# Point mutations in a nanobody designed against the THUMP domain of methyltransferase K/L

The target was the THUMP domain of ribosomal RNA large subunit methyltransferase K/L from Acinetobacter baylyi.

Target sequence: QAYRVCMWSRLASRVLKPIHTFELERTHDARDVAEELYEGALSFDWSLIFAPQSTFAIRLHVEREIKVNSQFATLRVKDGVVDSFMEAVGRRPSIDTKQPEITLFVLAGKTEHTYCLDL

Starting nanobody, numbered sequentially along the chain: EVQLVESGGGLVQAGGSLRLSCAASGFTFSTYYMYWYRQAPGKEREWVAAIPPSGGTFYADSVKGRFTISRDNSKNTVYLQMNSLKPEDTAVYYCNVPLRVSGGRVQYYWGQGTQVTVSS

Backbone model:
Amino acid sequence: QAYRVCMWSRLASRVLKPIHTFELERTHDARDVAEELYEGALSFDWSLIFAPQSTFAIRLHVEREIKVNSQFATLRVKDGVVDSFMEAVGRRPSIDTKQPEITLFVLAGKTEHTYCLDL
Amino acid sequence: EVQLVESGGGLVQAGGSLRLSCAASGFTFSTYYMYWYRQAPGKEREWVAAIPPSGGTFYADSVKGRFTISRDNSKNTVYLQMNSLKPEDTAVYYCNVPLRVSGGRVQYYWGQGTQVTVSS
Repeated sequence: QAYRVCMWSRLASRVLKPIHTFELERTHDARDVAEELYEGALSFDWSLIFAPQSTFAIRLHVEREIKVNSQFATLRVKDGVVDSFMEAVGRRPSIDTKQPEITLFVLAGKTEHTYCLDL
Repeated sequence: EVQLVESGGGLVQAGGSLRLSCAASGFTFSTYYMYWYRQAPGKEREWVAAIPPSGGTFYADSVKGRFTISRDNSKNTVYLQMNSLKPEDTAVYYCNVPLRVSGGRVQYYWGQGTQVTVSS
């Protein structure tokens, strides 16, 4: 099932399949957004979605007004996916930023982060 | 037991430099990201810089080009070289490590902080 992600903001209209939504607890924890994204990625078993033999890349979109270093956040999402695979099956997929077999589109928001399959 | 101990803070005039150190123990230092955060009076703690175990460095926009994070895995120590300091950099600086724990969760450990005061 494909979900249409259409935002009234500057985000382009895409056909994405949401796989995992990570709700944020906004208490007194001063964690960086990149760490929140890592936690969200780590908390889902990606081996249910694609094989460790696959290549993948991350495409990050950050909601307006959220301060984050995009290169760092992208790395942390990748780390979370890899760590999830290592925990689940003891093997990891490889990054391929040029021709990935799997693209994960990640929507960083103020109350939640959403991890989508871009097919 | 995880311990993080910051040092090197002090009073410095604007334009000056300081080097902070964070000595770490109680975990396998060489395999974890290390972070610096800071908290100015009346403000929330904010991220400053990060260094992966594999190298590379990442910075908040407000300090990019002025601060340099580094690590020495043989000494279990992470550093923050702060140059061209501004009064806006006045804060308590904290060292931080996010450790993976069982069940796919992360536990965050903080040092006690070291005060940096930049006078105009």

All structures and binding effects described here were predicted by computation, and none was measured in the laboratory.

1. The CDR3 mutation S102P left computed binding about the same. Binder S102 had no persistent contact with the target, and the proline only grazed target E87. Proline restricts the backbone and removes a hydrogen-bond donor, but the loop apparently tolerated this without gaining from it. The starting design remained the running best.

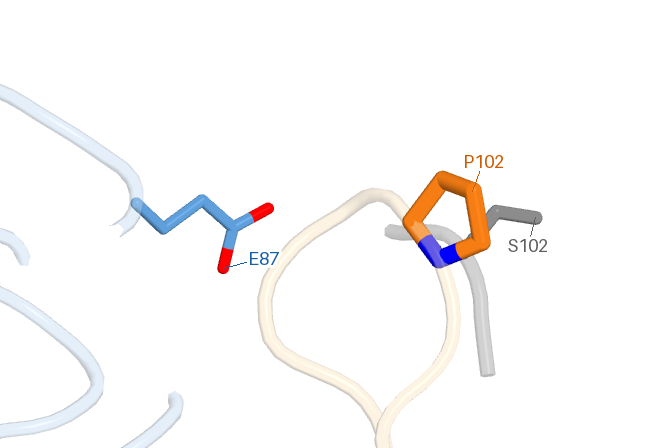
Binder S102P near target E87, with the old side chain in gray, the new one in orange and target residues in blue. Dashes in these pictures mark polar contacts in a single prediction; the discussion ignores those that don't recur across predictions.

2. With P52I in CDR2, computed binding went down. Binder P52 had only brushed target L75, whereas the isoleucine rested fully against it, and binder R100 gained a salt bridge to target E87. However, binder Y33 lost its packing against target D79, binder W47 lost its packing against target D32, and the hydrogen bond from binder Y37 moved from the backbone of D32 to its side chain. The bulkier residue may have improved one hydrophobic contact at the cost of the surrounding fit. The mutation was not kept.

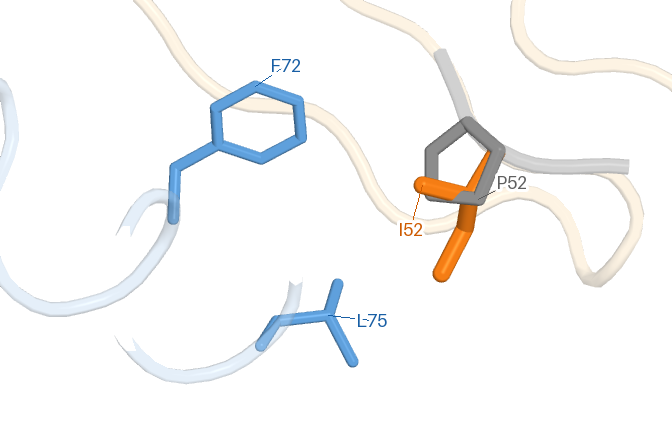
Binder P52I with target F72 and L75.

3. The CDR1 mutant Y33Q was a far poorer predicted binder. Binder Y33 had lain against F72, L75, R76 and D79 on a target helix and formed a hydrogen bond to D79. With glutamine, the nanobody could not be placed reliably on the target. Glutamine can also form hydrogen bonds, so the result suggested that this site needed the broad ring of tyrosine, or the precise reach of its hydroxyl. Y33 was retained.

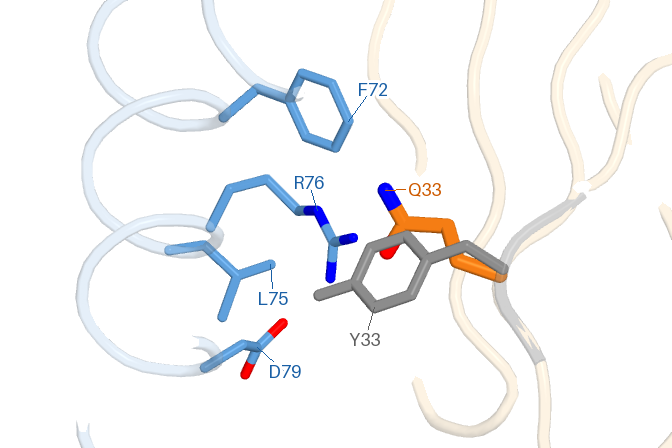
Binder Y33Q, laid onto the pose of the running best, with target F72, L75, R76 and D79.

4. Computed binding went down sharply with F58L in CDR2. The ring of binder F58 had been seated against target Q71, F72 and L75, part of the same patch that binder Y33 covered. The mutant gave no dependable binding pose. Leucine is hydrophobic but smaller and not flat, and it probably could not reproduce the fit of the ring. The running best was unchanged.

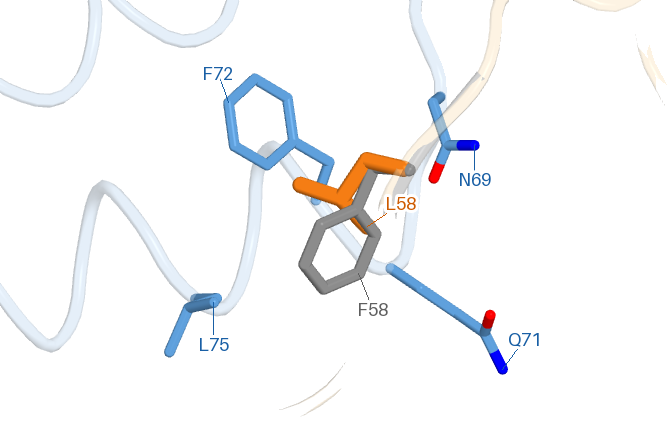
Binder F58L, laid onto the pose of the running best, with target N69, Q71, F72 and L75.

5. V106E in CDR3 produced a much poorer predicted binder. Binder V106 had nestled against Y38 and E39 on another target helix, and with glutamate the position of the nanobody became uncertain. The mutation replaced a compact nonpolar group with a negative charge where target E39, and nearby E35, already carried one. Repulsion and the cost of partly burying a charge were plausible causes. V106 was retained.

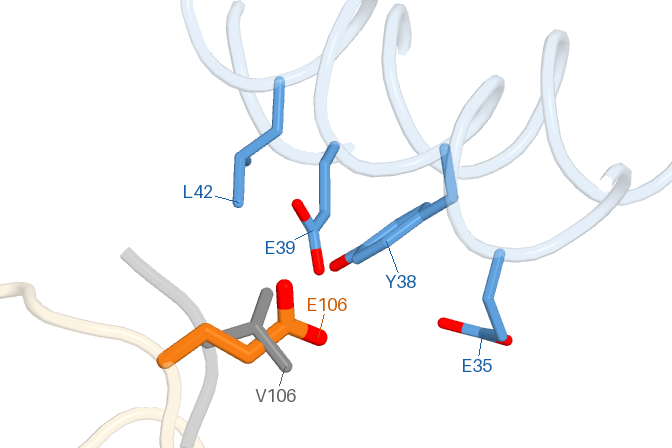
Binder V106E, laid onto the pose of the running best, with target E35, Y38, E39 and L42.

6. Computed binding was essentially unchanged by S54D in CDR2. Neither the serine nor the aspartate made a lasting contact with the target, so the added charge presumably lay too far from the interface to matter. The mutation was not carried forward.

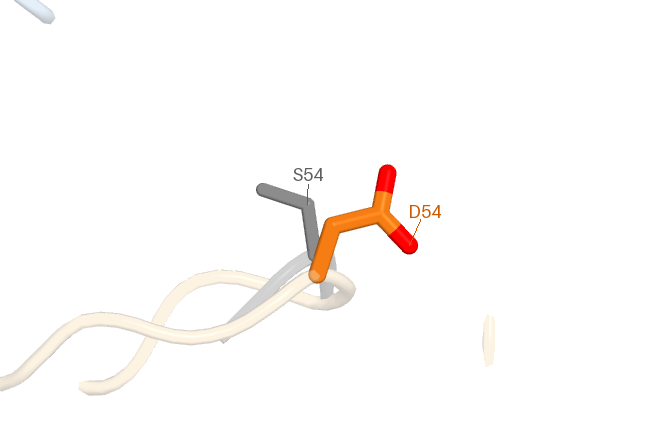
Binder S54D, with no target residue close enough to be drawn.

7. The CDR2 mutation A50G sent computed binding down steeply. The methyl group of binder A50 had pressed against target F72, and glycine made no stable contact. Binder W47 also lost its packing against target D32, and binder Y37 switched from the backbone of D32 to its side chain. Binder R100 lost packing against target D83 while gaining a salt bridge to target E87. Removing the methyl probably left a gap beside F72, and glycine may also have loosened the binder strand. A50 was retained.

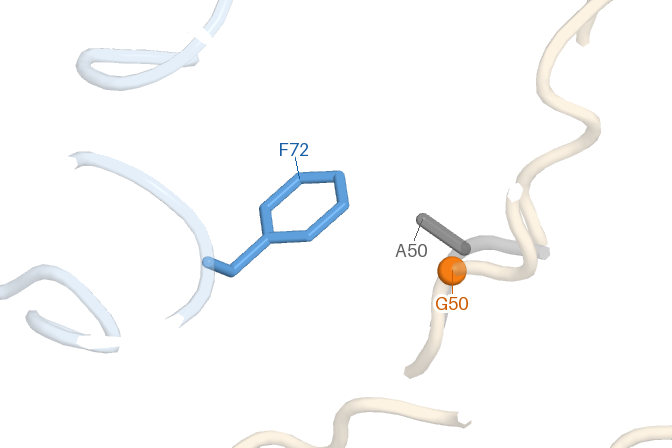
Binder A50G with target F72.

8. The CDR1 mutant Y32N was a better predicted binder. Position 32 of the binder had no sustained contact with the target as either tyrosine or asparagine. The one notable change elsewhere was the loss of the salt bridge between binder R100 and target D83, so the contacts did not explain the gain. An indirect effect on CDR1, which also carries Y33, was possible. This mutant became the running best, and subsequent mutants carried N32.

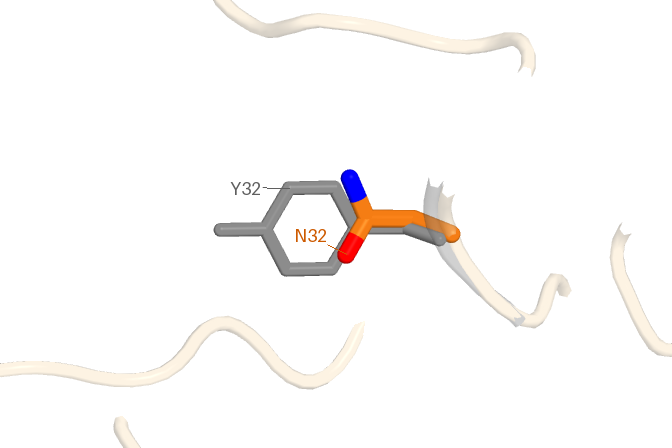
Binder Y32N, with no target residue close enough to be drawn.

9. When P98D was introduced in CDR3, computed binding went down. Binder P98 had sat against target E35. The aspartate formed a salt bridge with target R31, but it also placed a negative charge close to E35, and binder Y108 lost its packing against that glutamate. Repulsion, perhaps combined with the loss of proline's rigidity, appeared to outweigh the new ion pair. The mutation was discarded.

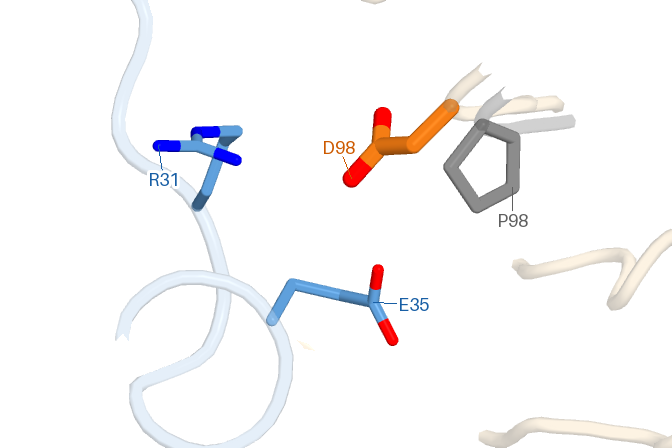
Binder P98D with target R31 and E35.

10. Y108H in CDR3 gave a poorer predicted binder. In the running best, binder Y108 spanned target D29, R31, E35 and E39 and formed a hydrogen bond to E39. Histidine kept only the contact with E35. Binder W47 lost packing against target D32, binder R100 lost packing against target D83, and binder Y37 again exchanged the backbone of D32 for its side chain. The smaller ring was probably too short to bridge this charged surface and reach E39. Y108 was retained.

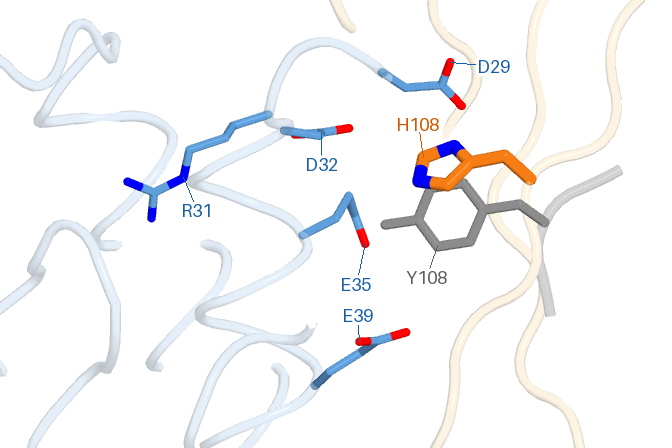
Binder Y108H with target D29, R31, D32, E35 and E39.

11. Computed binding went down with the CDR3 mutation R100N. In the running best, binder R100 lay along target L42 and D83 and formed a salt bridge with target E87. Asparagine made only glancing contact with target Y38 and L42. Arginine combines a long aliphatic stem with a positive tip, which suits a leucine flanked by acidic residues, and the short, neutral amide evidently replaced neither feature. The mutation was not kept.

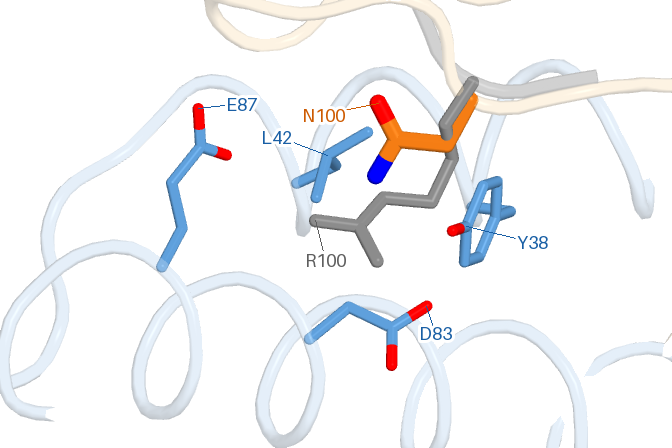
Binder R100N with target Y38, L42, D83 and E87.

12. The CDR2 mutant F58I was a far poorer predicted binder. In place of the contacts that binder F58 made with target Q71, F72 and L75, it offered no reliable pose at all. Leucine and isoleucine branch differently yet gave the same outcome, which suggested that hydrophobicity alone was insufficient and that the size or flat face of the aromatic ring mattered. F58 was retained.

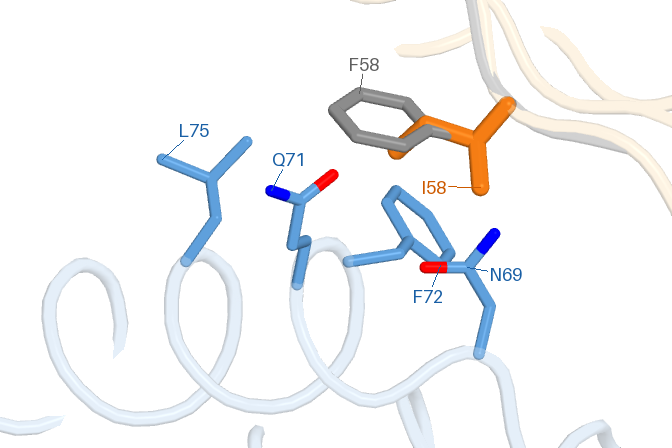
Binder F58I, laid onto the pose of the running best, with target N69, Q71, F72 and L75.

13. With G104R in CDR3, computed binding went up. Binder G104 had only skimmed target L42 and E87. The arginine fitted against target L42, S43, D45, S84 and E87 and formed a salt bridge with D45. It also made hydrogen bonds to the backbone of target L42, F44 and S84 and to the S84 side chain, while binder R100 regained its salt bridge with target D83. A guanidinium group can donate hydrogen bonds in several directions, and the gain probably came from filling a largely unused site rich in acceptors and negative charge. This mutant, carrying Y32N and G104R, became the running best.

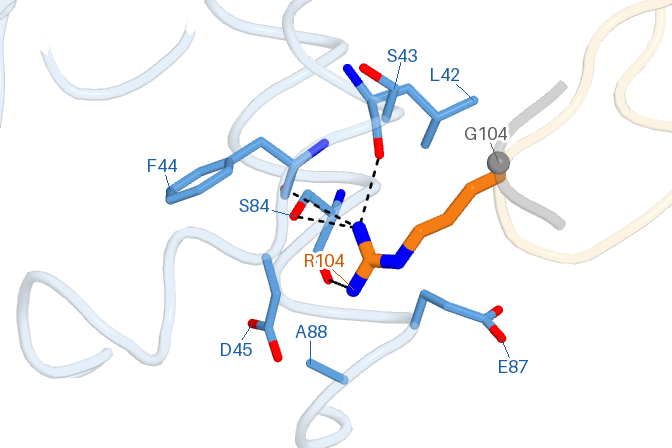
Binder G104R with target L42, S43, F44, D45, S84, E87 and A88.

14. S102P in CDR3, now made alongside Y32N and G104R, left computed binding about level. The proline again grazed target E87, where the serine had made no regular contact. The backbone of binder G103 and R104 gained hydrogen bonds to E87, but R104 lost those to the backbone of target L42 and F44. Binder Y35 gained a hydrogen bond to target R76 and lost packing against target E35. These exchanges appeared to cancel, and the mutation was not adopted.

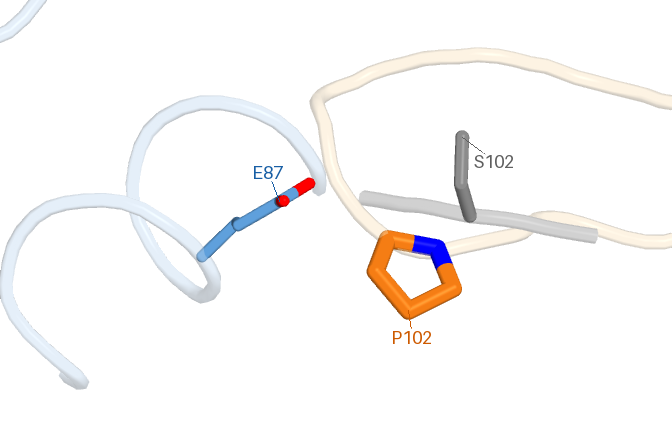
Binder S102P with target E87.

15. The CDR3 mutant V101R was a poorer predicted binder. Neither valine nor arginine at this binder position held a contact with the target. Elsewhere, binder R100 lost its salt bridge to target D83, binder Y108 lost packing against target R31, and binder Y37 moved from the backbone of target D32 to its side chain, although binder Y35 gained a hydrogen bond to target R76. The effect was probably indirect, with an unpartnered positive charge next to R100 disturbing the loop. V101 was retained.

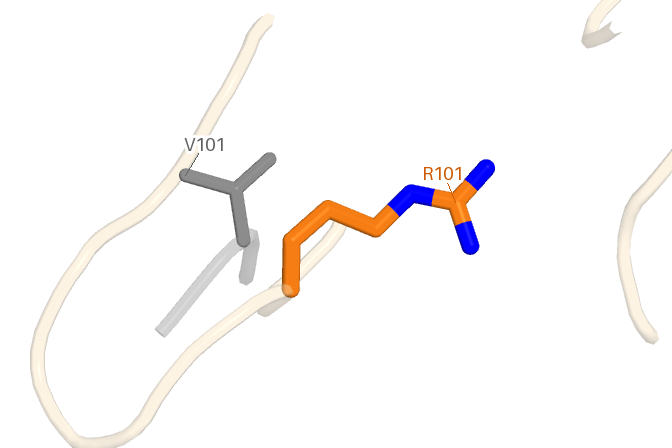
Binder V101R, with no target residue close enough to be drawn.

16. Q107D in CDR3 made no appreciable difference to computed binding. Although binder position 107 lay between the contact residues V106 and Y108, neither glutamine nor aspartate engaged the target. The side chain presumably pointed away from the acidic surface, which would explain why a negative charge was tolerated here but not at position 106. The running best was unchanged.

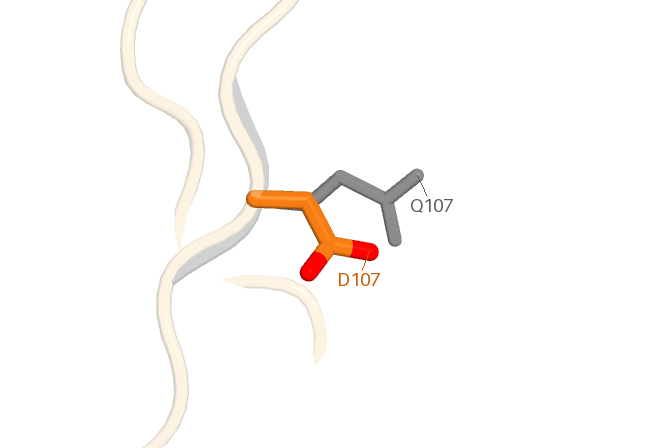
Binder Q107D, with no target residue close enough to be drawn.

The best design overall was mutant 13, which combined Y32N and G104R. It was a far better predicted binder than the starting nanobody, and its interface was modelled with confidence.

Final sequence: EVQLVESGGGLVQAGGSLRLSCAASGFTFSTNYMYWYRQAPGKEREWVAAIPPSGGTFYADSVKGRFTISRDNSKNTVYLQMNSLKPEDTAVYYCNVPLRVSGRRVQYYWGQGTQVTVSS

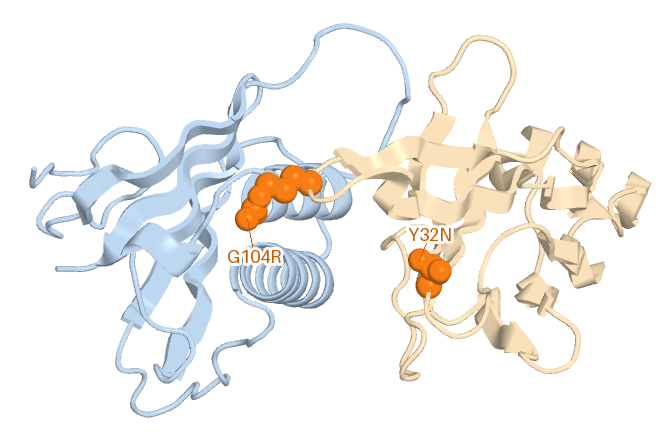
The whole final complex, with the target in pale blue, the binder in pale orange and the side chains that differ from the start as orange spheres.

The predictions favored close, largely aromatic coverage of target F72 and L75. Binder Y33, with its hydrogen bond to target D79, the ring of binder F58 and the methyl of binder A50 were each important, as smaller replacements sharply lowered computed binding. Enlarging binder P52 to isoleucine was also unfavorable. Binder Y35, Y37 and W47 extended the interface toward target E35, D32 and N69, but were not mutated.

On the acidic surface facing CDR3, the predictions favored long, positive side chains where they could reach partners: binder R100 toward target D83 and E87, and binder R104 toward target D45, S84 and the neighboring backbone. Around target E35, Y38 and E39, they favored nonpolar binder P98 and V106 and a full-length tyrosine at binder position 108. Binder N32 was preferred over tyrosine for reasons the contacts did not reveal, and binder positions 54, 102 and 107 tolerated the mutations tried. The changes to avoid, according to the predictions, were shrinking the residues around target F72, placing acids beside target E35 or E39, and adding arginine at binder position 101, where it found no partner.